# Designing a minibinder against FpoC

Our target was the archaeal FpoC protein.

Target sequence: MAEISEKPTVEEISTLLRNKFSDKLKVTGTATRRVFVKVEKDAIHPVCEYIHNILSFEHATSIMGNDMKDHMEVIYHLSNYYSGVIIELTTDLPLDDLHVRSVSDIWGGGNWHERETHELFGIVFDGHPKLERLLTPDSYEFYPFRKSYKLRGQE

Starting binder: DVYDDVDELIEQAKILIEEAKELKKENPKLAPYFQRKLNQLRGILKFFQDVKKSGGRSMSLKKKYIDYEVASDKLQLIAKQVKENQ

Co-folded model of the target and the binder:
């Protein structure tokens, strides 16, 4: 097993992620203290487990959606406050399947971010312990950050 | 260094707060969301102002710096999405 330094660099993190998840993950770029990563939706949870457990990213600082019109993105900002590095992890969801496995079992702070994102975009985080309490009839019909949504007018 | 520009961080945070206030005013259905962002940003601004006053450096500053960067990215993305939906 490769040894991981106590304060891995952006380059080390990128290499470790590529090697571990080669066909499920693409490092799309880096910057000073930033790693940009695209991950297949079905690999989100194991990638997030690795980032938390092995790379010591103890904080999910943000989880949000981004409506790209022909698909949805889910964007995660995963932070290592010791090194100052942020991994910006994105995954694409097809509009007819807005599901991704919750990471609230990995980061407790993800619980709130996933609930907020669900209310705003209608993304379902499977396995989230409290997501059903946000699915009121009015909430379900109003996802204010979706571009395709013209509920009171027409398509 | 990251701490050399605390005055610039204070000014940037003030600008971002004004942008969030305008977004809240323009989007009353989303006011609770933007109010939460405003509360977060004001806490971050106060922390930067306290660091400047005390001259201190700490691991807490690194955490707030990261929190600010992520809050800024998130607000910019949301502002773009709200604009595109109008």
């Amino acid at each position: 097993m490769a040894e991981i330094s106590e304060k891995p660099t952006v380059e080390e993190i990128s290499t470790l992620l590529r090697n571990k998840f080669s066909d499920k993950l693409k490092v799309t770029g880096t910057a000073t203290r930033r790693v940009f990563v695209k991950v297949e939706k079905d690999a989100i949870h194991p990638v997030c487990e690795y980032i938390h457990n092995i790379l010591s990213f103890e904080h999910a600082t943000s989880i949000m959606g981004n409506d790209m019109k022909d698909h949805m993105e889910v964007i995660y900002h995963l932070s290592n406050y010791y090194s100052g590095v942020i991994i910006e992890l994105t995954t694409d969801l097809p509009l007819d399947d807005l599901h991704v496995r919750s990471v609230s079992d990995i980061w407790g702070g993800g619980n709130w971010h996933e609930r907020e994102t669900h209310e705003l975009f209608g993304i379902v985080f499977d396995g989230h312990p409290k997501l059903e309490r946000l699915l009121t009839p009015d909430s379900y019909e109003f996802y204010p950050f979706r571009k395709s949504y013209k509920l009171r007018g027409q398509e | 260094d990251v701490y050399d520009d605390v005055d610039e961080l204070i000014e940037q945070a003030k600008i971002l707060i004004e942008e969030a206030k305008e977004l809240k005013k323009e989007n009353p259905k989303l006011a609770p969301y933007f109010q939460r962002k405003l509360n977060q940003l004001r806490g971050i601004l106060k922390f930067f102002q306290d660091v400047k006053k005390s001259g201190g450096r700490s691991m807490s500053l690194k955490k707030k710096y990261i929190d600010y960067e992520v809050a800024s990215d998130k607000l910019q993305l949301i502002a773009k999405q709200v604009k595109e939906n109008q």

Every structure and binding effect here was predicted by computation, and none was measured.

## Trial 1: Positions 59 and 70

We began in the binder's third helix, with valine in place of Met59 and asparagine in place of Val70. Met59 had grazed the target's Tyr81 and Tyr82, while Val70 rested against its Thr61 and His77.

From what the model said, the pair likely diminished binding. No reliable pose emerged; perhaps polar asparagine suited that snug site poorly.

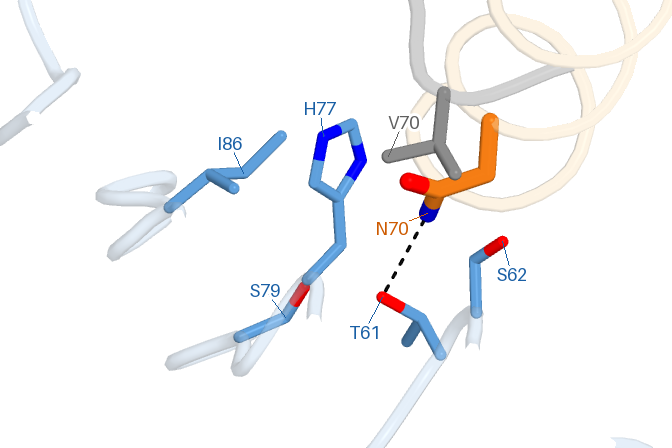
Asparagine in place of Val70 near the target's Thr61 and His77, with the old side chain gray, the new orange and target residues blue. Throughout, dashed lines are the polar contacts of just the one model drawn; only those that persist from model to model count as bonds in the text.

## Trial 2: Positions 36 and 73

Next came serine in place of Arg36 and glutamate in place of Asp73. Arg36 had formed a salt bridge with the target's Glu116, and Asp73 with its Arg34.

For predicted binding, this was beneficial, and the variant became our incumbent, the design to build on and beat. Ser36 met the target's Leu135, while Glu73 kept the bridge, still near its like-charged Glu88. Glutamate's reach may have helped, but neither substitution was tested alone.

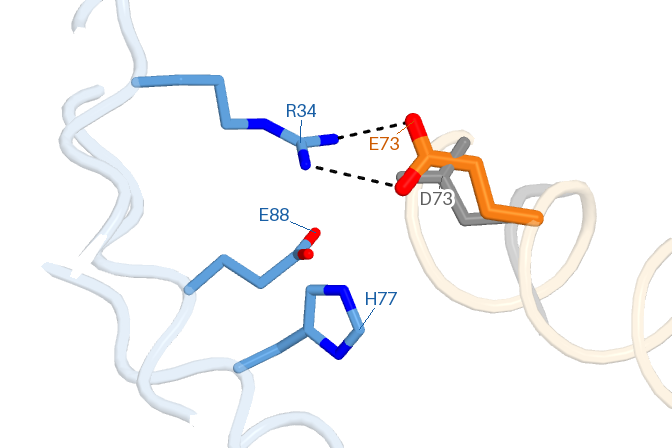
Glutamate in place of Asp73, with the target's Arg34, His77 and Glu88.

## Trial 3: Position 63

Here we had phenylalanine in place of Lys63, which had leaned on the target's Tyr81.

The model reported improved binding, and phenylalanine carried forward. It touched the same tyrosine, so ring against ring plausibly suited this version of the binder.

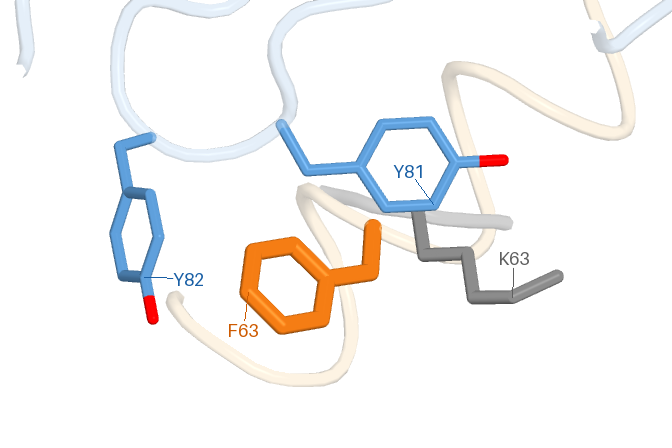
Phenylalanine in place of Lys63, with the target's Tyr81 and Tyr82.

## Trial 4: Positions 27 and 61

This trial put leucine in place of Asn27, in a loop, and alanine in place of Leu61. Neither original had steadily touched the target.

This form was predicted to grip more tightly and became the incumbent. Ala61 made no steady contact, but Leu27 found the target's Leu151. The binder's Glu26 and Val82 also engaged the target's Arg152, and Asn85 the backbone of its Tyr149. A hydrophobic contact may have steadied the target's tail.

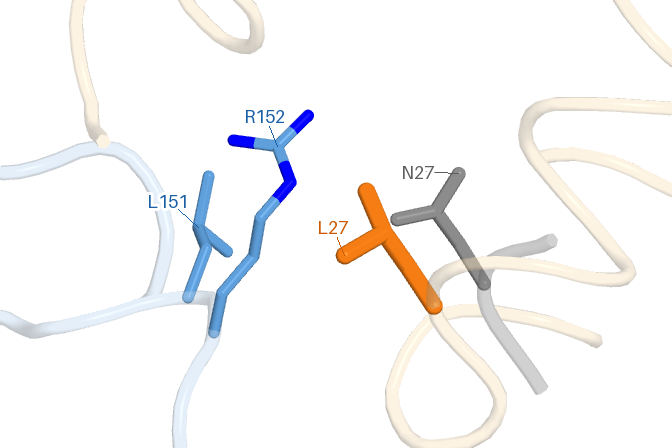
Leucine in place of Asn27, with the target's Leu151 and Arg152.

## Trial 5: Positions 27 and 84

Now take lysine in place of Leu27 and arginine in place of Glu84. The leucine had lain against the target's Leu151, and the glutamate paired with its Lys147.

Our model estimated that binding fell sharply, and the incumbent stayed. There was no trustworthy pose, though charge beside a leucine and arginine facing a lysine were both plausible liabilities.

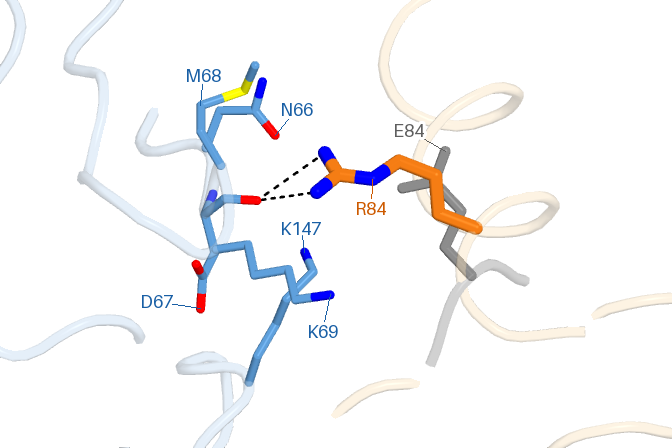
Arginine in place of Glu84, with the target's Asp67, Lys69 and Lys147.

## Trial 6: Positions 74 and 84

We then had arginine in place of Lys74 and histidine in place of Glu84. Lys74 had touched the target's Met64 and bridged to its Glu116; Glu84 bridged to its Lys147.

This was likely a major setback. Arg74 only brushed the target's Thr61, and His84 touched Lys147 without pairing charges. Losing those bridges, and hydrogen bonds to the target's tail, probably mattered.

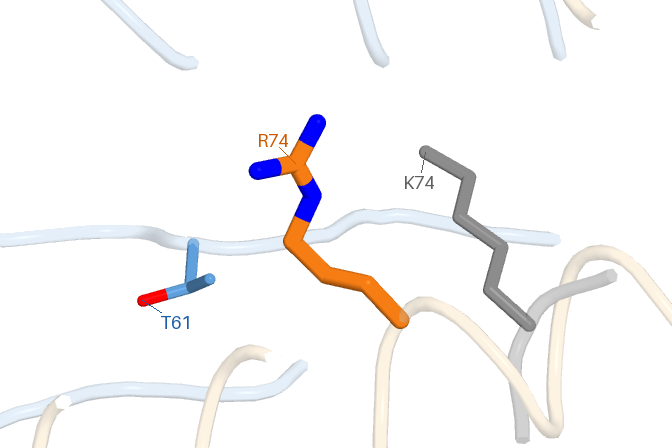
Arginine in place of Lys74 near the target's Thr61, with the old binder laid onto the new pose.

## Trial 7: Positions 32, 33 and 69

The substitutions were glycine in place of Pro32, threonine in place of Tyr33 and tryptophan in place of Glu69. On the target, Pro32 had skimmed Leu135, Tyr33 covered Glu116, Leu120 and Phe145, and Glu69 paired with Arg33 and Arg34.

According to the model, binding likely suffered badly. With no dependable pose, we could only suspect the missing tyrosine ring, the missing charge, or both.

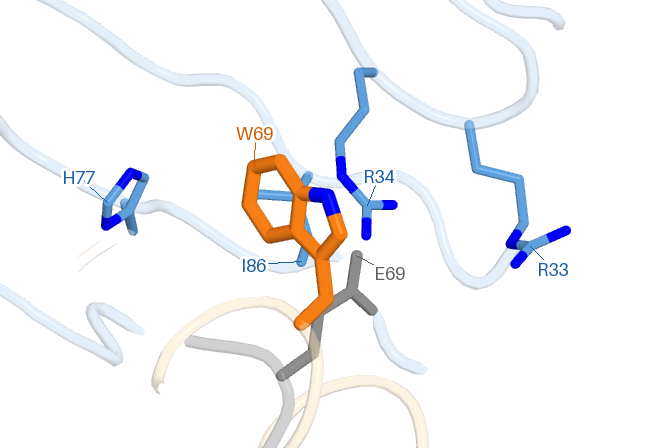
Tryptophan in place of Glu69, with the target's Arg33 and Arg34.

## Trial 8: Position 85

Consider phenylalanine in place of Asn85, near the binder's end. The asparagine had hydrogen-bonded to the backbone of the target's Tyr149 and Leu151.

For modelled binding, this single substitution was very harmful, and no convincing pose remained. Phenylalanine's side chain cannot make those bonds, suggesting that the site needed a small polar group.

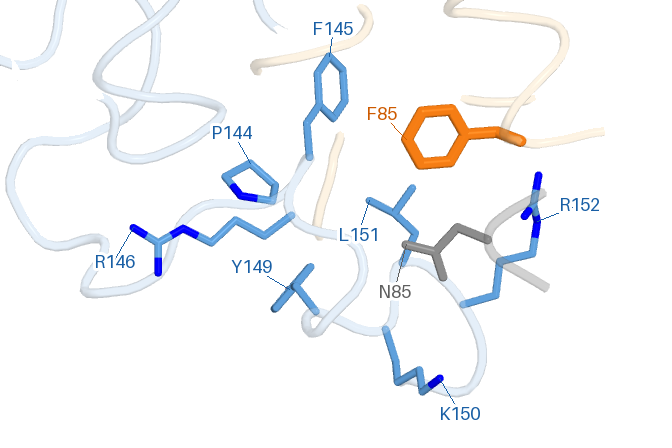
Phenylalanine in place of Asn85 near the target's Tyr149 and Leu151, with the variant laid onto the earlier design's pose.

## Trial 9: Positions 29, 74 and 82

This variant had arginine in place of both Lys29 and Lys74, and leucine in place of Val82. Their respective target partners had been Tyr140; Met64 and Glu116; and Leu151 and Arg152.

The model indicated severely impaired binding. Arg74 kept its partners this time, while Arg29 switched to the target's Tyr149. Leu82 touched the target's Phe145 and Leu151, but it and Asn85 lost their bonds to Arg152. Extra bulk may have displaced the tail.

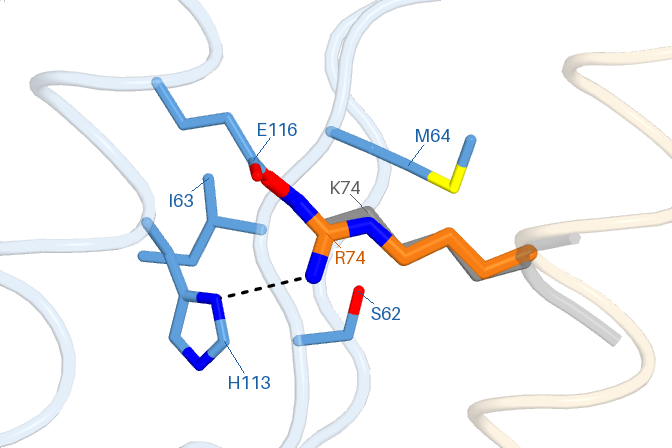
Arginine in place of Lys74, with the target's Met64, His113 and Glu116.

## Trial 10: Positions 27, 63 and 81

Next were asparagine in place of Leu27, lysine in place of Phe63 and histidine in place of Gln81. On the target, Leu27 had touched Leu151, Phe63 lay against Tyr81 and Tyr82, and Gln81 hydrogen-bonded to Asn66.

This form was expected to grip far less tightly. It gave no credible pose, so we could not apportion the blame.

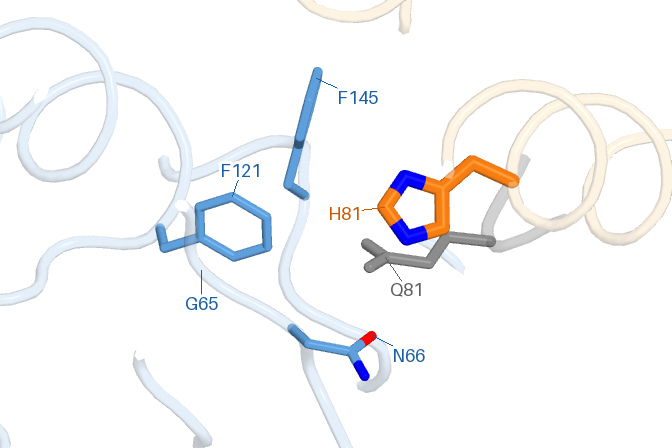
Histidine in place of Gln81, with the target's Gly65, Asn66 and Phe121.

## Trial 11: Positions 3 and 63

Here phenylalanine stood in place of Tyr3, which had no steady target contact, and lysine in place of Phe63, neighbor to the target's Tyr81 and Tyr82.

Our model estimated a boost in binding, giving a new incumbent. Lys63 still touched Tyr81, and Phe3 made no steady contact. Elsewhere, the binder's Val2 reached the target's Arg33, and Tyr33 hydrogen-bonded to its Glu116, though some other contacts lapsed. The gain may have been indirect; apparently a ring at 63 was optional.

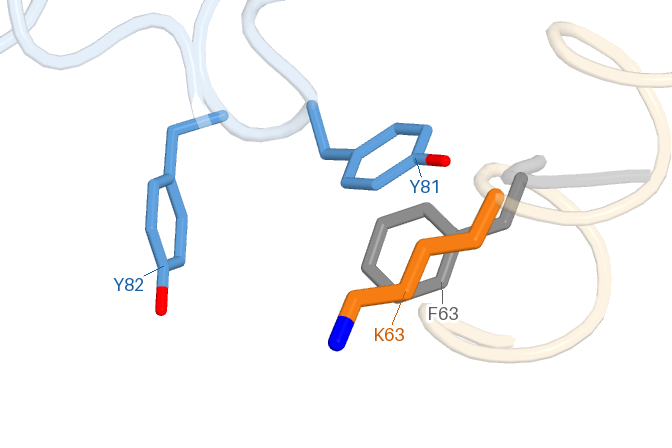
Lysine in place of Phe63, with the target's Tyr81 and Tyr82.

## Trial 12: Positions 33, 66 and 73

Then came threonine in place of Tyr33, valine in place of Ile66 and aspartate in place of Glu73. On the target, Tyr33 had spanned Glu116, Leu120, Leu135 and Phe145, Ile66 touched Tyr81 and Ile86, and Glu73 paired with Arg34.

This was likely a large step backward. Val66 and Asp73 kept those partners, but Thr33 made only glancing contact, making the lost ring our leading suspect.

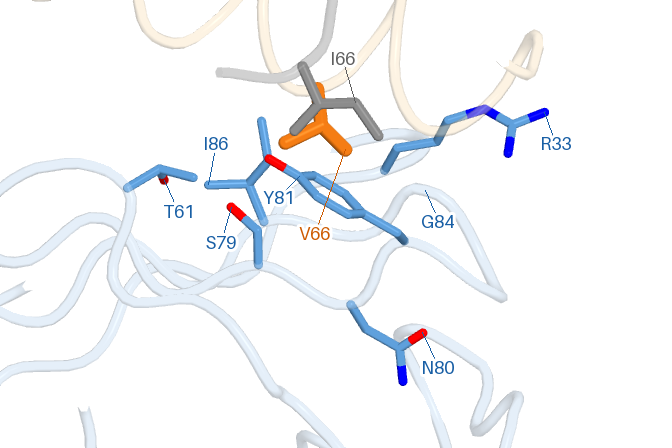
Valine in place of Ile66, with the target's Tyr81, Gly84 and Ile86.

## Trial 13: Positions 27, 29 and 82

Now we had aspartate in place of Leu27, valine in place of Lys29 and tyrosine in place of Val82. Leu27 and Val82 had flanked the target's Leu151, while Lys29 held its Tyr140.

By the model's account, these likely weakened binding. Val29 still touched Tyr140, but Asp27 and Tyr82 both left Leu151, and the binder's Glu26 lost the target's Arg152. Again, a looser tail offered an explanation.

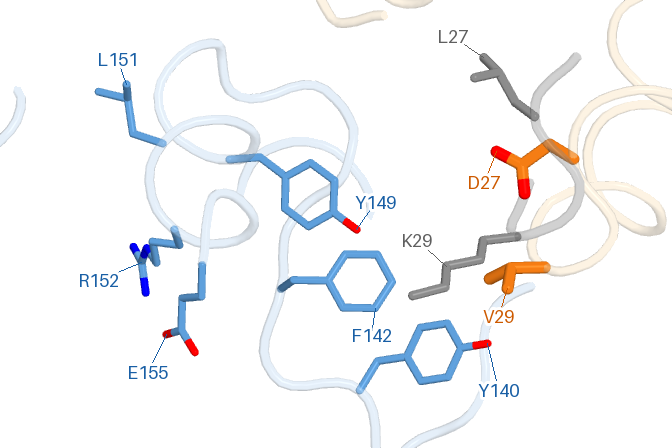
Valine in place of Lys29 and aspartate in place of Leu27, with the target's Tyr140, Leu151 and Arg152.

## Trial 14: Positions 23, 62 and 72

This trial brought methionine in place of Leu23, arginine in place of Lys62 and valine in place of Ser72. Leu23 had grazed the target's Arg152, Lys62 hydrogen-bonded to the backbone of its Tyr81 and Tyr82, and Ser72 had no steady partner.

For computed binding, the set was helpful, and all three carried forward. Arg62 kept the backbone bonds, while Met23 and Val72 had no steady contacts. The binder's Met59 gained the target's Tyr82, and Asp67 its His59, as some contacts faded elsewhere. The third helix may have seated better.

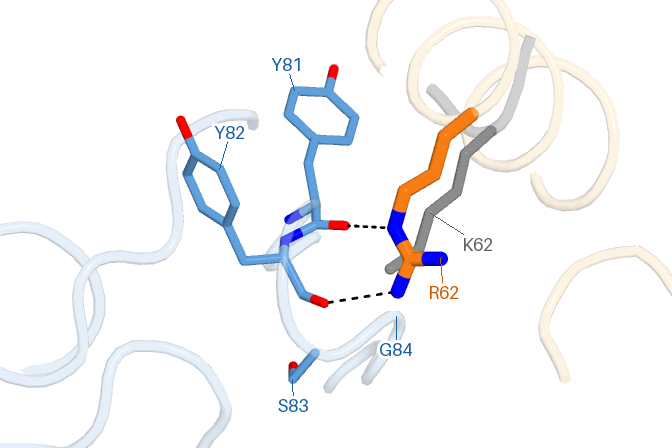
Arginine in place of Lys62, with the target's Tyr81 and Tyr82.

## Trial 15: Positions 29 and 37

Take threonine in place of Lys29 and glutamate in place of Lys37. The first lysine had held the target's Tyr140, and the second bridged to its Glu116.

The model returned greatly impaired binding. Neither newcomer made steady contact, and the binder's Tyr33 also lost Glu116. Repulsion between the glutamates probably contributed.

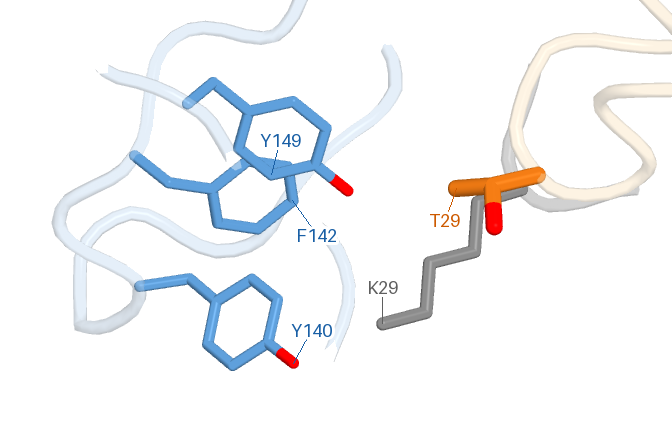
Threonine in place of Lys29, with the target's Tyr140, Phe142 and Tyr149.

## Trial 16: Positions 30 and 37

Here arginine went in place of both Leu30, which had rested on the target's Pro144, and Lys37, partner of its Glu116.

This form was predicted to hold on much more weakly. Arg30 still touched Pro144, but Arg37 lost the salt bridge, and the binder's Glu26 lost the target's Arg152. Keeping a positive charge was apparently not enough, and the charge at 30 may have hurt too.

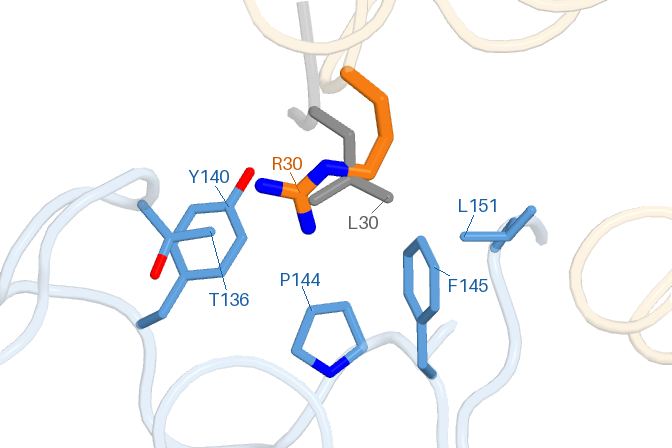
Arginine in place of Leu30, with the target's Pro144 and Phe145.

## Trial 17: Positions 29 and 33

We next saw histidine in place of Lys29, beside the target's Tyr140, and phenylalanine in place of Tyr33, whose hydroxyl had bonded to its Glu116.

Our model estimated that binding declined. Phe33 kept the packing without that bond. His29 bonded to the target's Tyr140 and Tyr149 but no longer lay against Tyr140, and contacts with its Arg152 lapsed. Either substitution could have been responsible.

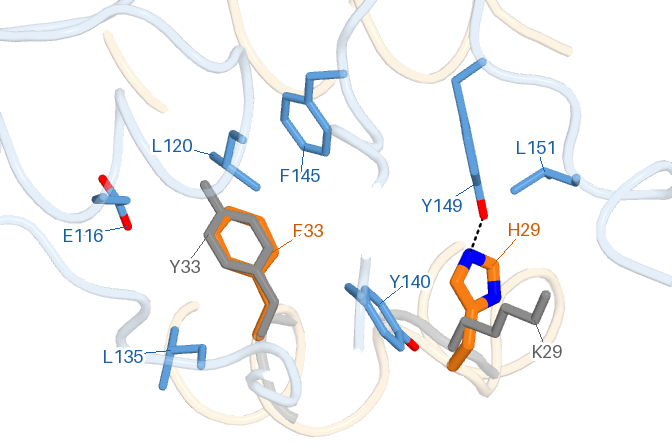
Phenylalanine in place of Tyr33 and histidine in place of Lys29, with the target's Glu116, Leu120 and Tyr140.

## Trial 18: Position 32

This variant put leucine in place of Pro32, which had only skimmed the target's Leu135.

It was likely a wash, and the incumbent stayed. Leucine's contact was just as faint, suggesting a peripheral position.

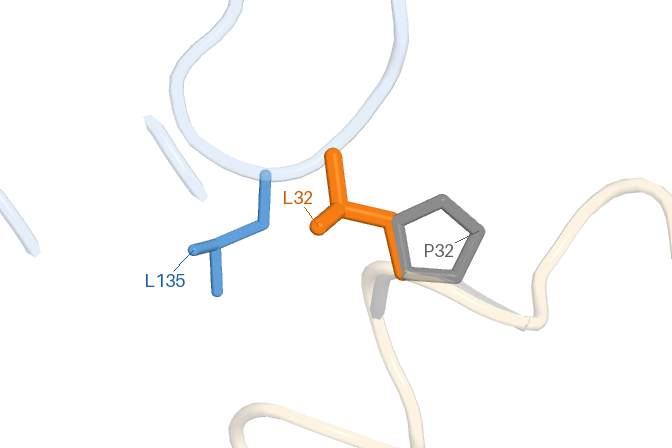
Leucine in place of Pro32, with the target's Leu135.

## What the predictions favored

The best design came from trial 14 and was predicted to bind far better than the start, with a confidently modelled interface. It carried Phe3, Met23, Leu27, Ser36, Ala61, Arg62, Val72 and Glu73.

Final binder: DVFDDVDELIEQAKILIEEAKEMKKELPKLAPYFQSKLNQLRGILKFFQDVKKSGGRSMSARKKYIDYEVAVEKLQLIAKQVKENQ

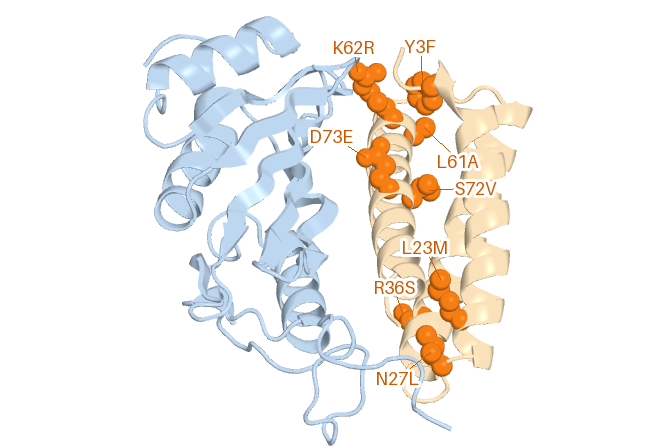
The final complex, target pale blue and binder pale orange, with side chains that differ from the start as orange spheres.

So what did this target want? Along the binder's third helix, the predictions favored hydrophobic side chains at 66, 70, 77 and 78, against the target's Ile86, Thr61 and Met64. Glutamates at 69, 73 and 84 met its Arg33, Arg34 and Lys147, while Arg62 and Gln81 bonded to its backbone.

Around the target's Glu116, they favored the binder's Lys37 and Lys74, plus Tyr33, offering both ring and hydroxyl. For the target's tail, they favored Leu27 and compact Val82 against Leu151, Glu26 against Arg152, Lys29 along Tyr140, and Asn85 for backbone hydrogen bonds. Positions 32 and 63 appeared more tolerant.

The clearest thing to avoid was phenylalanine at 85. Other warnings came from combined substitutions and were less certain: polar or charged residues at 27, a small residue at 33, extra bulk at 82, reversed charges at 37 or 84, and even arginine in place of the interface lysines at 29, 37 and 74.